# Side-chain replacements in a minibinder against a Vibrio fumarylacetoacetase-like protein

The starting design is a helical minibinder of 81 residues that rests its second and third helices against the target, a fumarylacetoacetase-like C-terminal domain-containing protein from Vibrio.

Target sequence: MTILPNSQSKLVCVALNDKRHRQEWNDKFQQLPYKALPTEPVLYFKPRNTWNKDNSLIPVEKANASLVVGTSLALLIGKRCQRVNRDNALSYISGVSVVHDISSPEESYYRPDILGKGIDKSAAMNGNWQPASILASSASAIPSAPAPSSTIVSTKINGKWRGDISTDHFETDILELIERISFIMTLEPGDIIAPCFHGERIAIRAGDKIESSINGQHHLTSRLGEYAQ

Starting binder: MEKYLKEFERRGNNLALYIDLRKFLFEKTYDRNPEFYFMVVRADVDFKNPVDFVEYLFKYSTEEQRKVLEEVLDEYFKEKS

A model of the two together, with the target as the first chain:
């Protein structure tokens, strides 16, 4: 009964939603007296030409391209979502996956750049959508911090840990994101939200293998291609 | 515990040191002890200095996790001297 992403679907990405990254940035900006972080996360799109699959090769158009990767959960919208109150927002999520967003490094950390976000095949996702119940905390080996649920995505590059993001790290939580976005635009069944990328995008180069797991279970592999000439 | 807290205080006990410490913990614990890695990831939200962070980690670690924590902290001060 799950409606999957289709040719009309959109991928809405949320920048600057990692509390840890915002904390690091806020500290740096206190040394630059005329700049401040945005008060809300910044939205951007990864257009349809960028969409790619699990176990896919992401082409590198230039041998010396400077590229970075960010990893986020991907939330599948299961029913038409328009001006939805946060109390009802969870029922609109029908699946969970991971997205690898491959981009040019940004000169402005809070103003995503269309040119850098539009690279063909640079937004890889696994089409095996996990049930939305994975968003609830299912295993905790620790006494409570009062986080009602946490889902952790961890990323390795060439076998080495390079980043992570937990739902506990979100400045604006999933429910509020769905509410805010649904008041700006209608989310249709098959649309996808990437709610939070780990803050420090990771430098990558041709030949790199990027692997991400959800709560320790492997979920998405991407490989940067070789365009040896 | 007290020796680690004193050393972080000596080094300034600031946000920059906390950021450096948390990255080191993630890198060292991801493969070594996955359950502890996940606990550290979940804990890494609102701390502003290493003393408060390390006190929290010791308070909520099991005995086995505490041994891992001590080993990694010993490594941290050895490598970051």

Binder helix 2 spans two patches. Its Leu15, Ile19 and Arg22 meet the target helix carrying Arg20, Gln23 and Glu24, while its Phe26, Glu27 and Tyr30 gather around target Trp161. From helix 3, binder Tyr37 also reaches that tryptophan, binder Phe38, Val41 and Arg42 cover target Ile152, and binder Asp44 pairs with target Arg20. All structures here are computed, so every effect on binding is a prediction rather than a measurement.

## Step 1. R42Q + Y60T

Binder Arg42 hydrogen-bonds to target Ser150 and lies against it and Ile152, while binder Tyr60, on helix 4, only grazes target Pro143. The variant's predicted binding is on par with that of the starting design, which remains the baseline.

Binder Gln42 keeps the hydrogen bond and the contact with target Ile152, suggesting that a positive charge is dispensable here. Binder Thr60 makes no lasting contact. Elsewhere, binder Tyr30 gains a hydrogen bond to target Ser213, and binder Asp44 loses its packing against target Arg20.

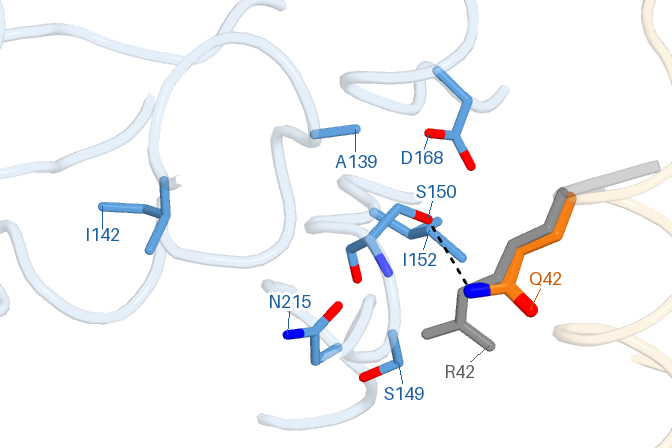
R42Q near target Ser150 and Ile152, with the old side chain in gray, the new one in orange and target residues in blue. Only one of the repeated predictions is pictured each time, with dashes for its possible hydrogen bonds; the text goes by what most predictions agree on, which may be fewer bonds.

## Step 2. V41W + F47L

Binder Val41 sits against target Ile152 and Asp164 and makes a backbone hydrogen bond to target His169. Binder Phe47, in a loop, makes one to target Gln23. For this variant, the predicted affinity declines steeply, and the baseline stands.

The variant cannot be placed reliably on the target. Tryptophan may be too large for the space valine fills, though the loop replacement could also contribute.

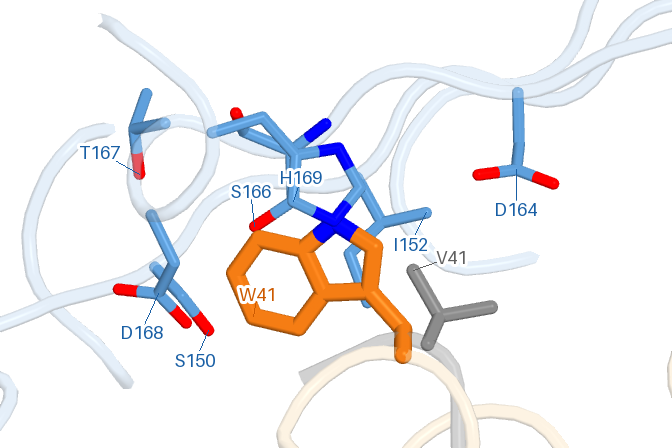
V41W overlaid on the baseline pose, among target Ile152, Asp164 and His169.

## Step 3. F26W + Y37D

Binder Phe26 and Tyr37 both lean on target Trp161, and the tyrosine hydrogen-bonds to it and to target Ser154. The computed outcome is a large loss of binding, so neither replacement is kept.

No dependable binding arrangement emerges. Aspartate lacks the ring and reach of tyrosine and would bring a negative charge near target Asp164. That is a plausible cause, but it cannot be separated from the added bulk at binder position 26.

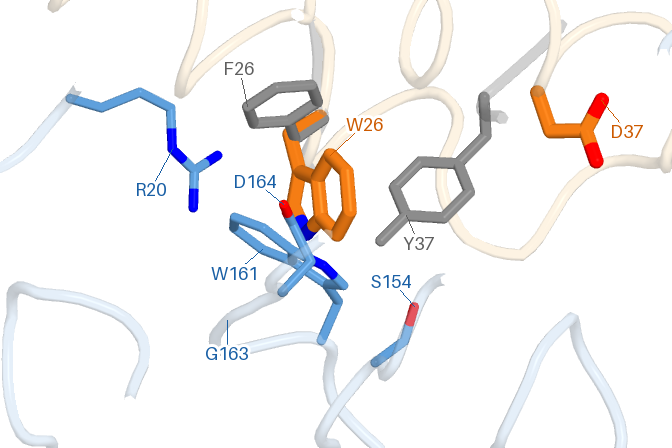
F26W and Y37D overlaid on the baseline pose, with target Ser154, Trp161 and Asp164.

## Step 4. E27V + Y60M

Binder Glu27 lies against target Trp161, and binder Tyr60 brushes target Pro143. In predicted binding, the baseline has a wide advantage over this variant and stays in place.

The modelled complex is too uncertain to show new contacts. Valine is shorter than glutamate and less comfortable in a helix, so it may disturb the fit around the tryptophan. An effect of the methionine cannot be excluded.

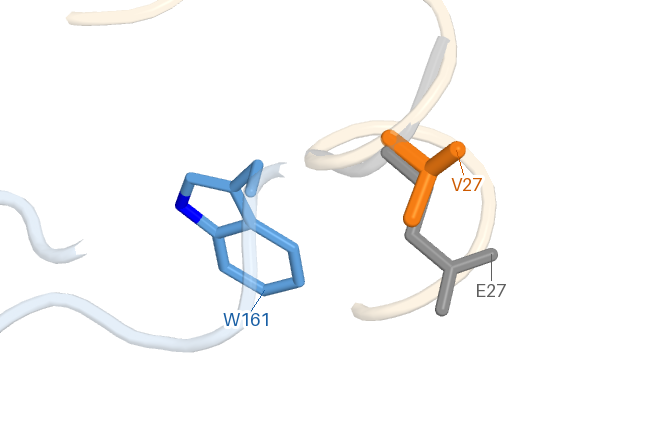
E27V overlaid on the baseline pose, beside target Trp161.

## Step 5. K23V + F38K

Binder Lys23 makes only glancing contact with target Trp161, whereas binder Phe38 covers target Ile152, Asn215 and Gly216. This variant's binding is predicted to be far weaker than the baseline's, and it is set aside.

It settles into no trustworthy position. Trading an aromatic ring for a charged side chain next to an isoleucine probably sacrifices hydrophobic packing, although the valine in helix 2 may share the blame.

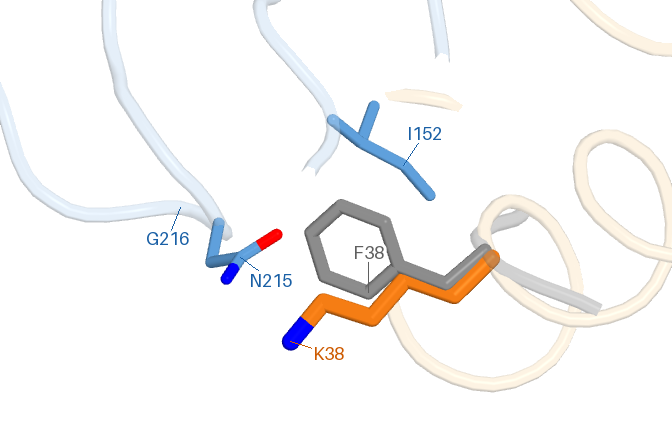
F38K overlaid on the baseline pose, facing target Ile152, Asn215 and Gly216.

## Step 6. L15N + K23Y

Binder Leu15 rests on target Gln23, and binder Lys23 skims target Trp161. With both replaced, the expected affinity holds steady, and the baseline is unchanged.

Binder Asn15 hydrogen-bonds to target Gln23 and Asp27, and binder Tyr23 settles against target Trp161. Surface hydrogen bonds largely replace bonds to water, which may be why the extra contacts bring no net benefit.

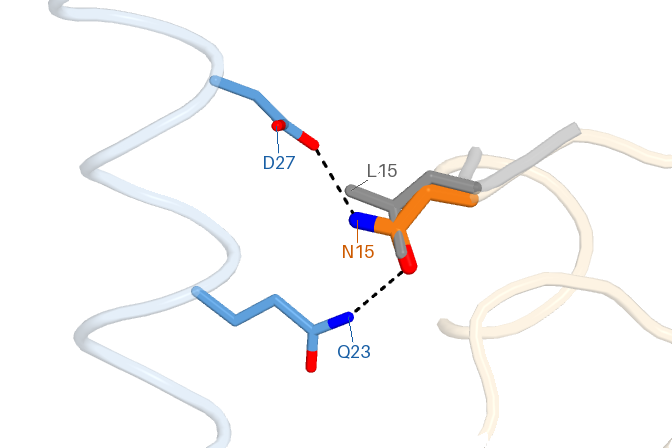
L15N alongside target Gln23 and Asp27.

## Step 7. D46Y

Binder Asp46, in the loop after helix 3, has no consistent contact with the target. The predicted outcome of D46Y is a gain in binding, and this variant becomes the baseline.

Binder Tyr46 has no consistent partner in this model either. Binder Tyr37 gains a hydrogen bond to target Asp164, while binder Tyr30 loses contact with target Lys156. The gain belongs to this single replacement, but direct contacts do not explain it. A change in loop shape or local charge is possible.

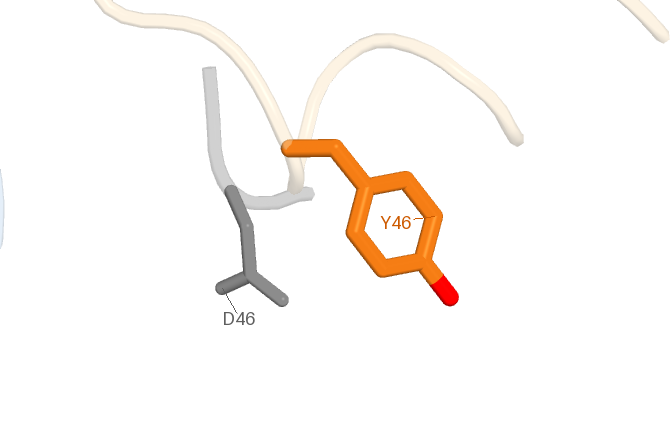
D46Y, with no target residue close enough to be drawn.

## Step 8. L15F + F26L

On helix 2, binder Leu15 touches target Gln23 and binder Phe26 touches target Trp161. Set against the baseline, the variant has the advantage in predicted binding, and both replacements are carried forward with D46Y.

Binder Phe15 spreads across target Gln23 and Glu24, and binder Leu26 keeps the tryptophan contact. Farther away, binder Val45 now meets target Arg20 and His169, while binder Asp44 comes close to the similarly charged target Asp164. The binder may be seating itself a little differently, but neither replacement can be credited alone.

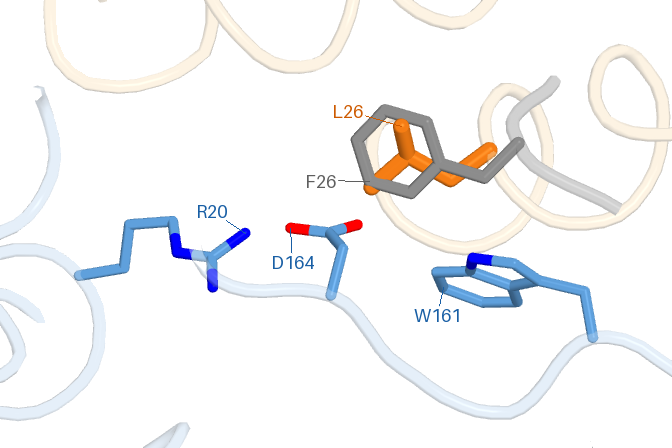
F26L with target Arg20, Trp161 and Asp164.

## Step 9. F15Y

This replacement adds a hydroxyl to binder Phe15, which lies across target Gln23 and Glu24. The variant's computed binding is weaker than that of the baseline, so phenylalanine stays.

Binder Tyr15 retains target Gln23 but loses Glu24. With target Glu24 and Asp27 nearby, the hydroxyl may shift the ring without finding a hydrogen bond in return. Polarity alone is an unlikely explanation, since the asparagine variant of step 6 holds level.

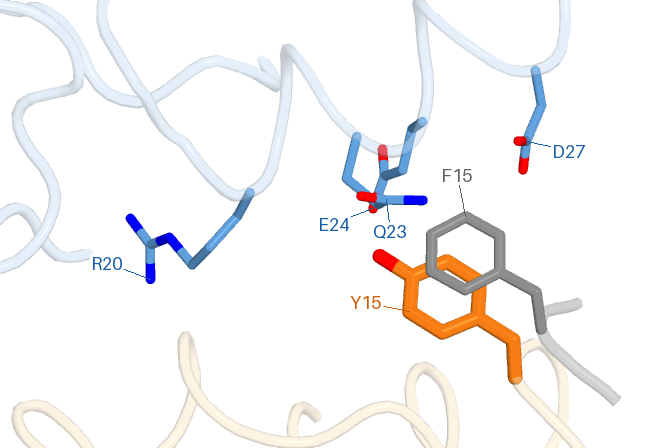
F15Y beside target Arg20, Gln23, Glu24 and Asp27.

## Step 10. F15L + D44S

Binder Phe15, against target Gln23 and Glu24, returns to leucine. Binder Asp44 forms a salt bridge with target Arg20 and a hydrogen bond with target His169, and sits near target Asp164. For this variant, the predicted affinity improves, making it the new baseline.

Binder Leu15 touches only target Gln23, and binder Phe47 regains its backbone hydrogen bond to that glutamine. Binder Ser44 hydrogen-bonds to target Arg20. A neutral hydroxyl plausibly holds the arginine while avoiding repulsion from target Asp164, although the two replacements are not tested separately.

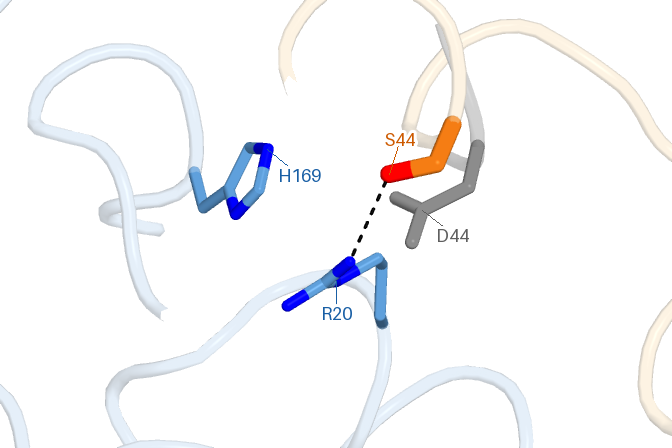
D44S next to target Arg20 and His169.

## Step 11. F38E + V41T

Binder Phe38 contacts target Ile152 and Asn215. Binder Val41 contacts target Ile152 and Asp164, with a backbone hydrogen bond to target His169. The modelled result is a severe loss of binding, and the pair is dropped.

No reliable pose is available to inspect. Both replacements put polar groups against target Ile152. Together with steps 2 and 5, this suggests a patch that needs well-fitted nonpolar partners, though each of these steps changes two positions.

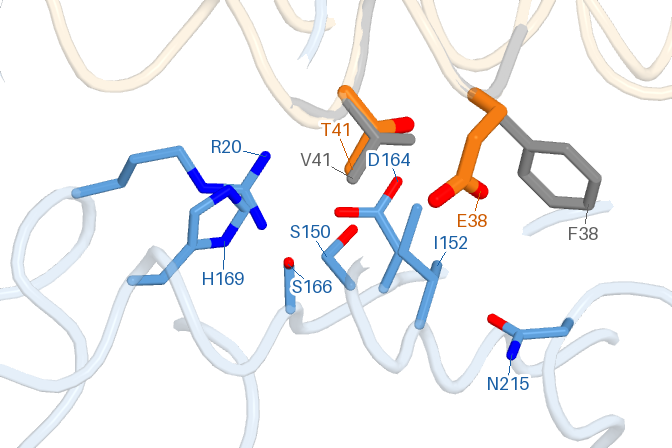
F38E and V41T overlaid on the baseline pose, around target Ile152, Asp164, His169 and Asn215.

## Step 12. Y60R

In the current baseline, binder Tyr60 lies along the target loop at Ser144, Ala145 and Pro146 and hydrogen-bonds to the serine's backbone. Y60R ties with the baseline in predicted binding and is not adopted.

Binder Arg60 holds none of these contacts. The tyrosine's grip on this loop therefore seems to contribute little, perhaps because the loop is mobile.

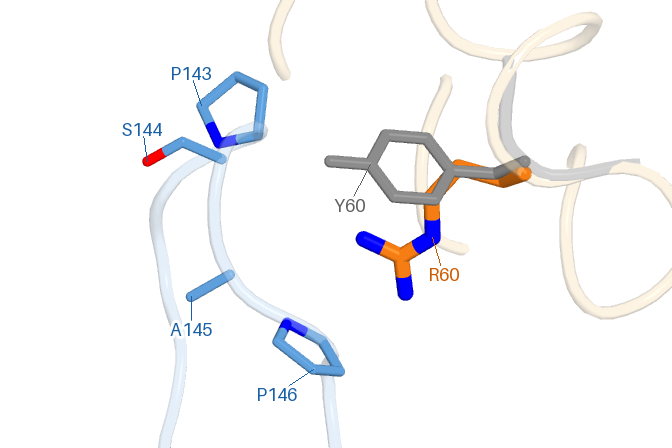
Y60R by target Pro143, Ser144, Ala145 and Pro146.

## Step 13. I19V

Binder Ile19, which rests on target Glu24, is shortened by one carbon. The variant is expected to bind about as well as the baseline, which keeps its isoleucine.

Binder Val19 still reaches target Glu24, so the smaller side chain appears sufficient. Hydrogen bonds from binder Arg22, Tyr37 and Tyr60 to target Gln23, Asp164 and Ser144, respectively, disappear without evident cost.

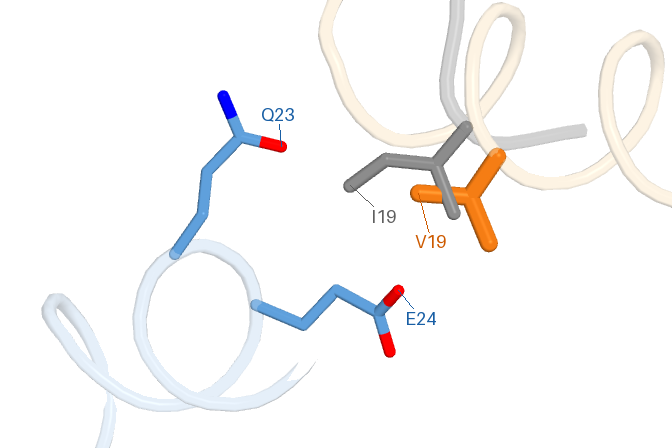
I19V opposite target Gln23 and Glu24.

## Step 14. Y30E + Y56E

Binder Tyr30 flanks target Trp161, and binder Tyr56, on helix 4, sits against target Pro143. With two glutamates in their place, the computed affinity declines, and the baseline is retained.

Binder Glu30 still touches the tryptophan and adds a salt bridge to target Lys156, but binder Glu56 has no stable contact. Binder Tyr46 also loses a contact it now has with target Pro143, and binder Tyr60 loses its hydrogen bond to target Ser144 and its packing on Ala145. The salt bridge may not repay the lost aromatic packing, but either replacement could be responsible.

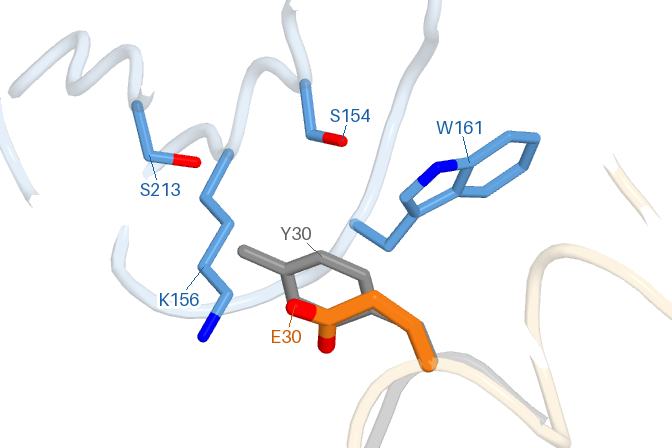
Y30E among target Ser154, Lys156, Trp161 and Ser213.

## Step 15. M39A

Binder Met39, on helix 3, touches target Ile142 in the starting design but has no persistent contact in the baseline. The predicted outcome of M39A is no real change in binding, and methionine stays.

Binder Ala39 likewise makes no steady contact, consistent with a position outside the working interface.

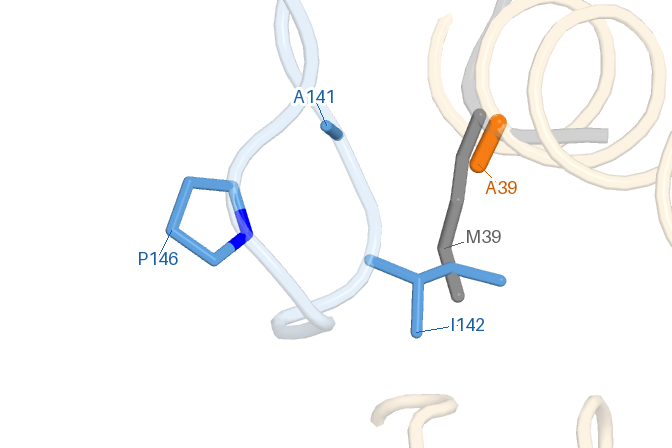
M39A near target Ala141, Ile142 and Pro146.

## The resulting design and what the target favors

The best design is the step 10 variant, which differs from the start by F26L + D44S + D46Y. It is predicted to bind far better than the starting design, and its interface is modelled with confidence.

Final binder: MEKYLKEFERRGNNLALYIDLRKFLLEKTYDRNPEFYFMVVRASVYFKNPVDFVEYLFKYSTEEQRKVLEEVLDEYFKEKS

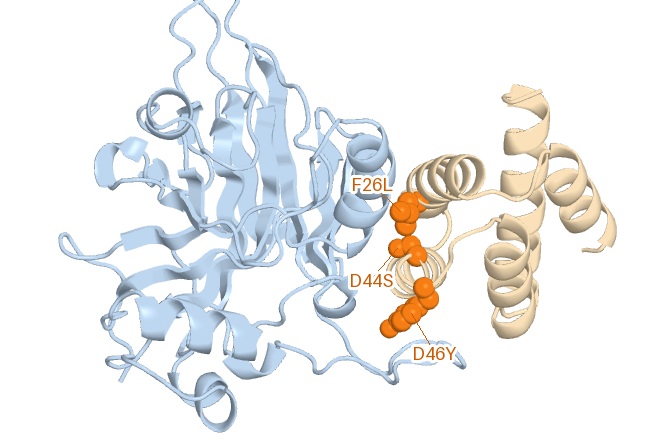
The whole final complex, with the target in pale blue, the binder in pale orange and the F26L, D44S and D46Y side chains as orange spheres.

The predictions favor a binder that encloses target Trp161 and covers target Ile152. Around the tryptophan, the favored binder has leucine at 26, a long side chain such as glutamate at 27, and tyrosines at 30 and 37, the latter supplying both packing and hydrogen bonds. Over the isoleucine, it has an aromatic ring at 38 and a compact nonpolar residue at 41. The largest predicted losses accompany charge at binder 37 or 38, bulk or polarity at 41, and valine at 27, always within paired replacements.

Near target Arg20 and Asp164, the predictions lean toward a small, neutral hydrogen-bonding residue at binder 44. They prefer tyrosine to aspartate at binder 46, and in the final model that ring meets target Ala141 and joins binder Tyr56 on target Pro143. Making binder 30 and 56 both acidic is disfavored, and binder 15 is served by leucine or phenylalanine, with tyrosine ranking below the latter. Binder positions 19, 23, 39, 42 and 60 each accept at least one alternative. At these edges, gaining or losing a hydrogen bond is a poor guide to predicted binding, so preserving the central packing comes first.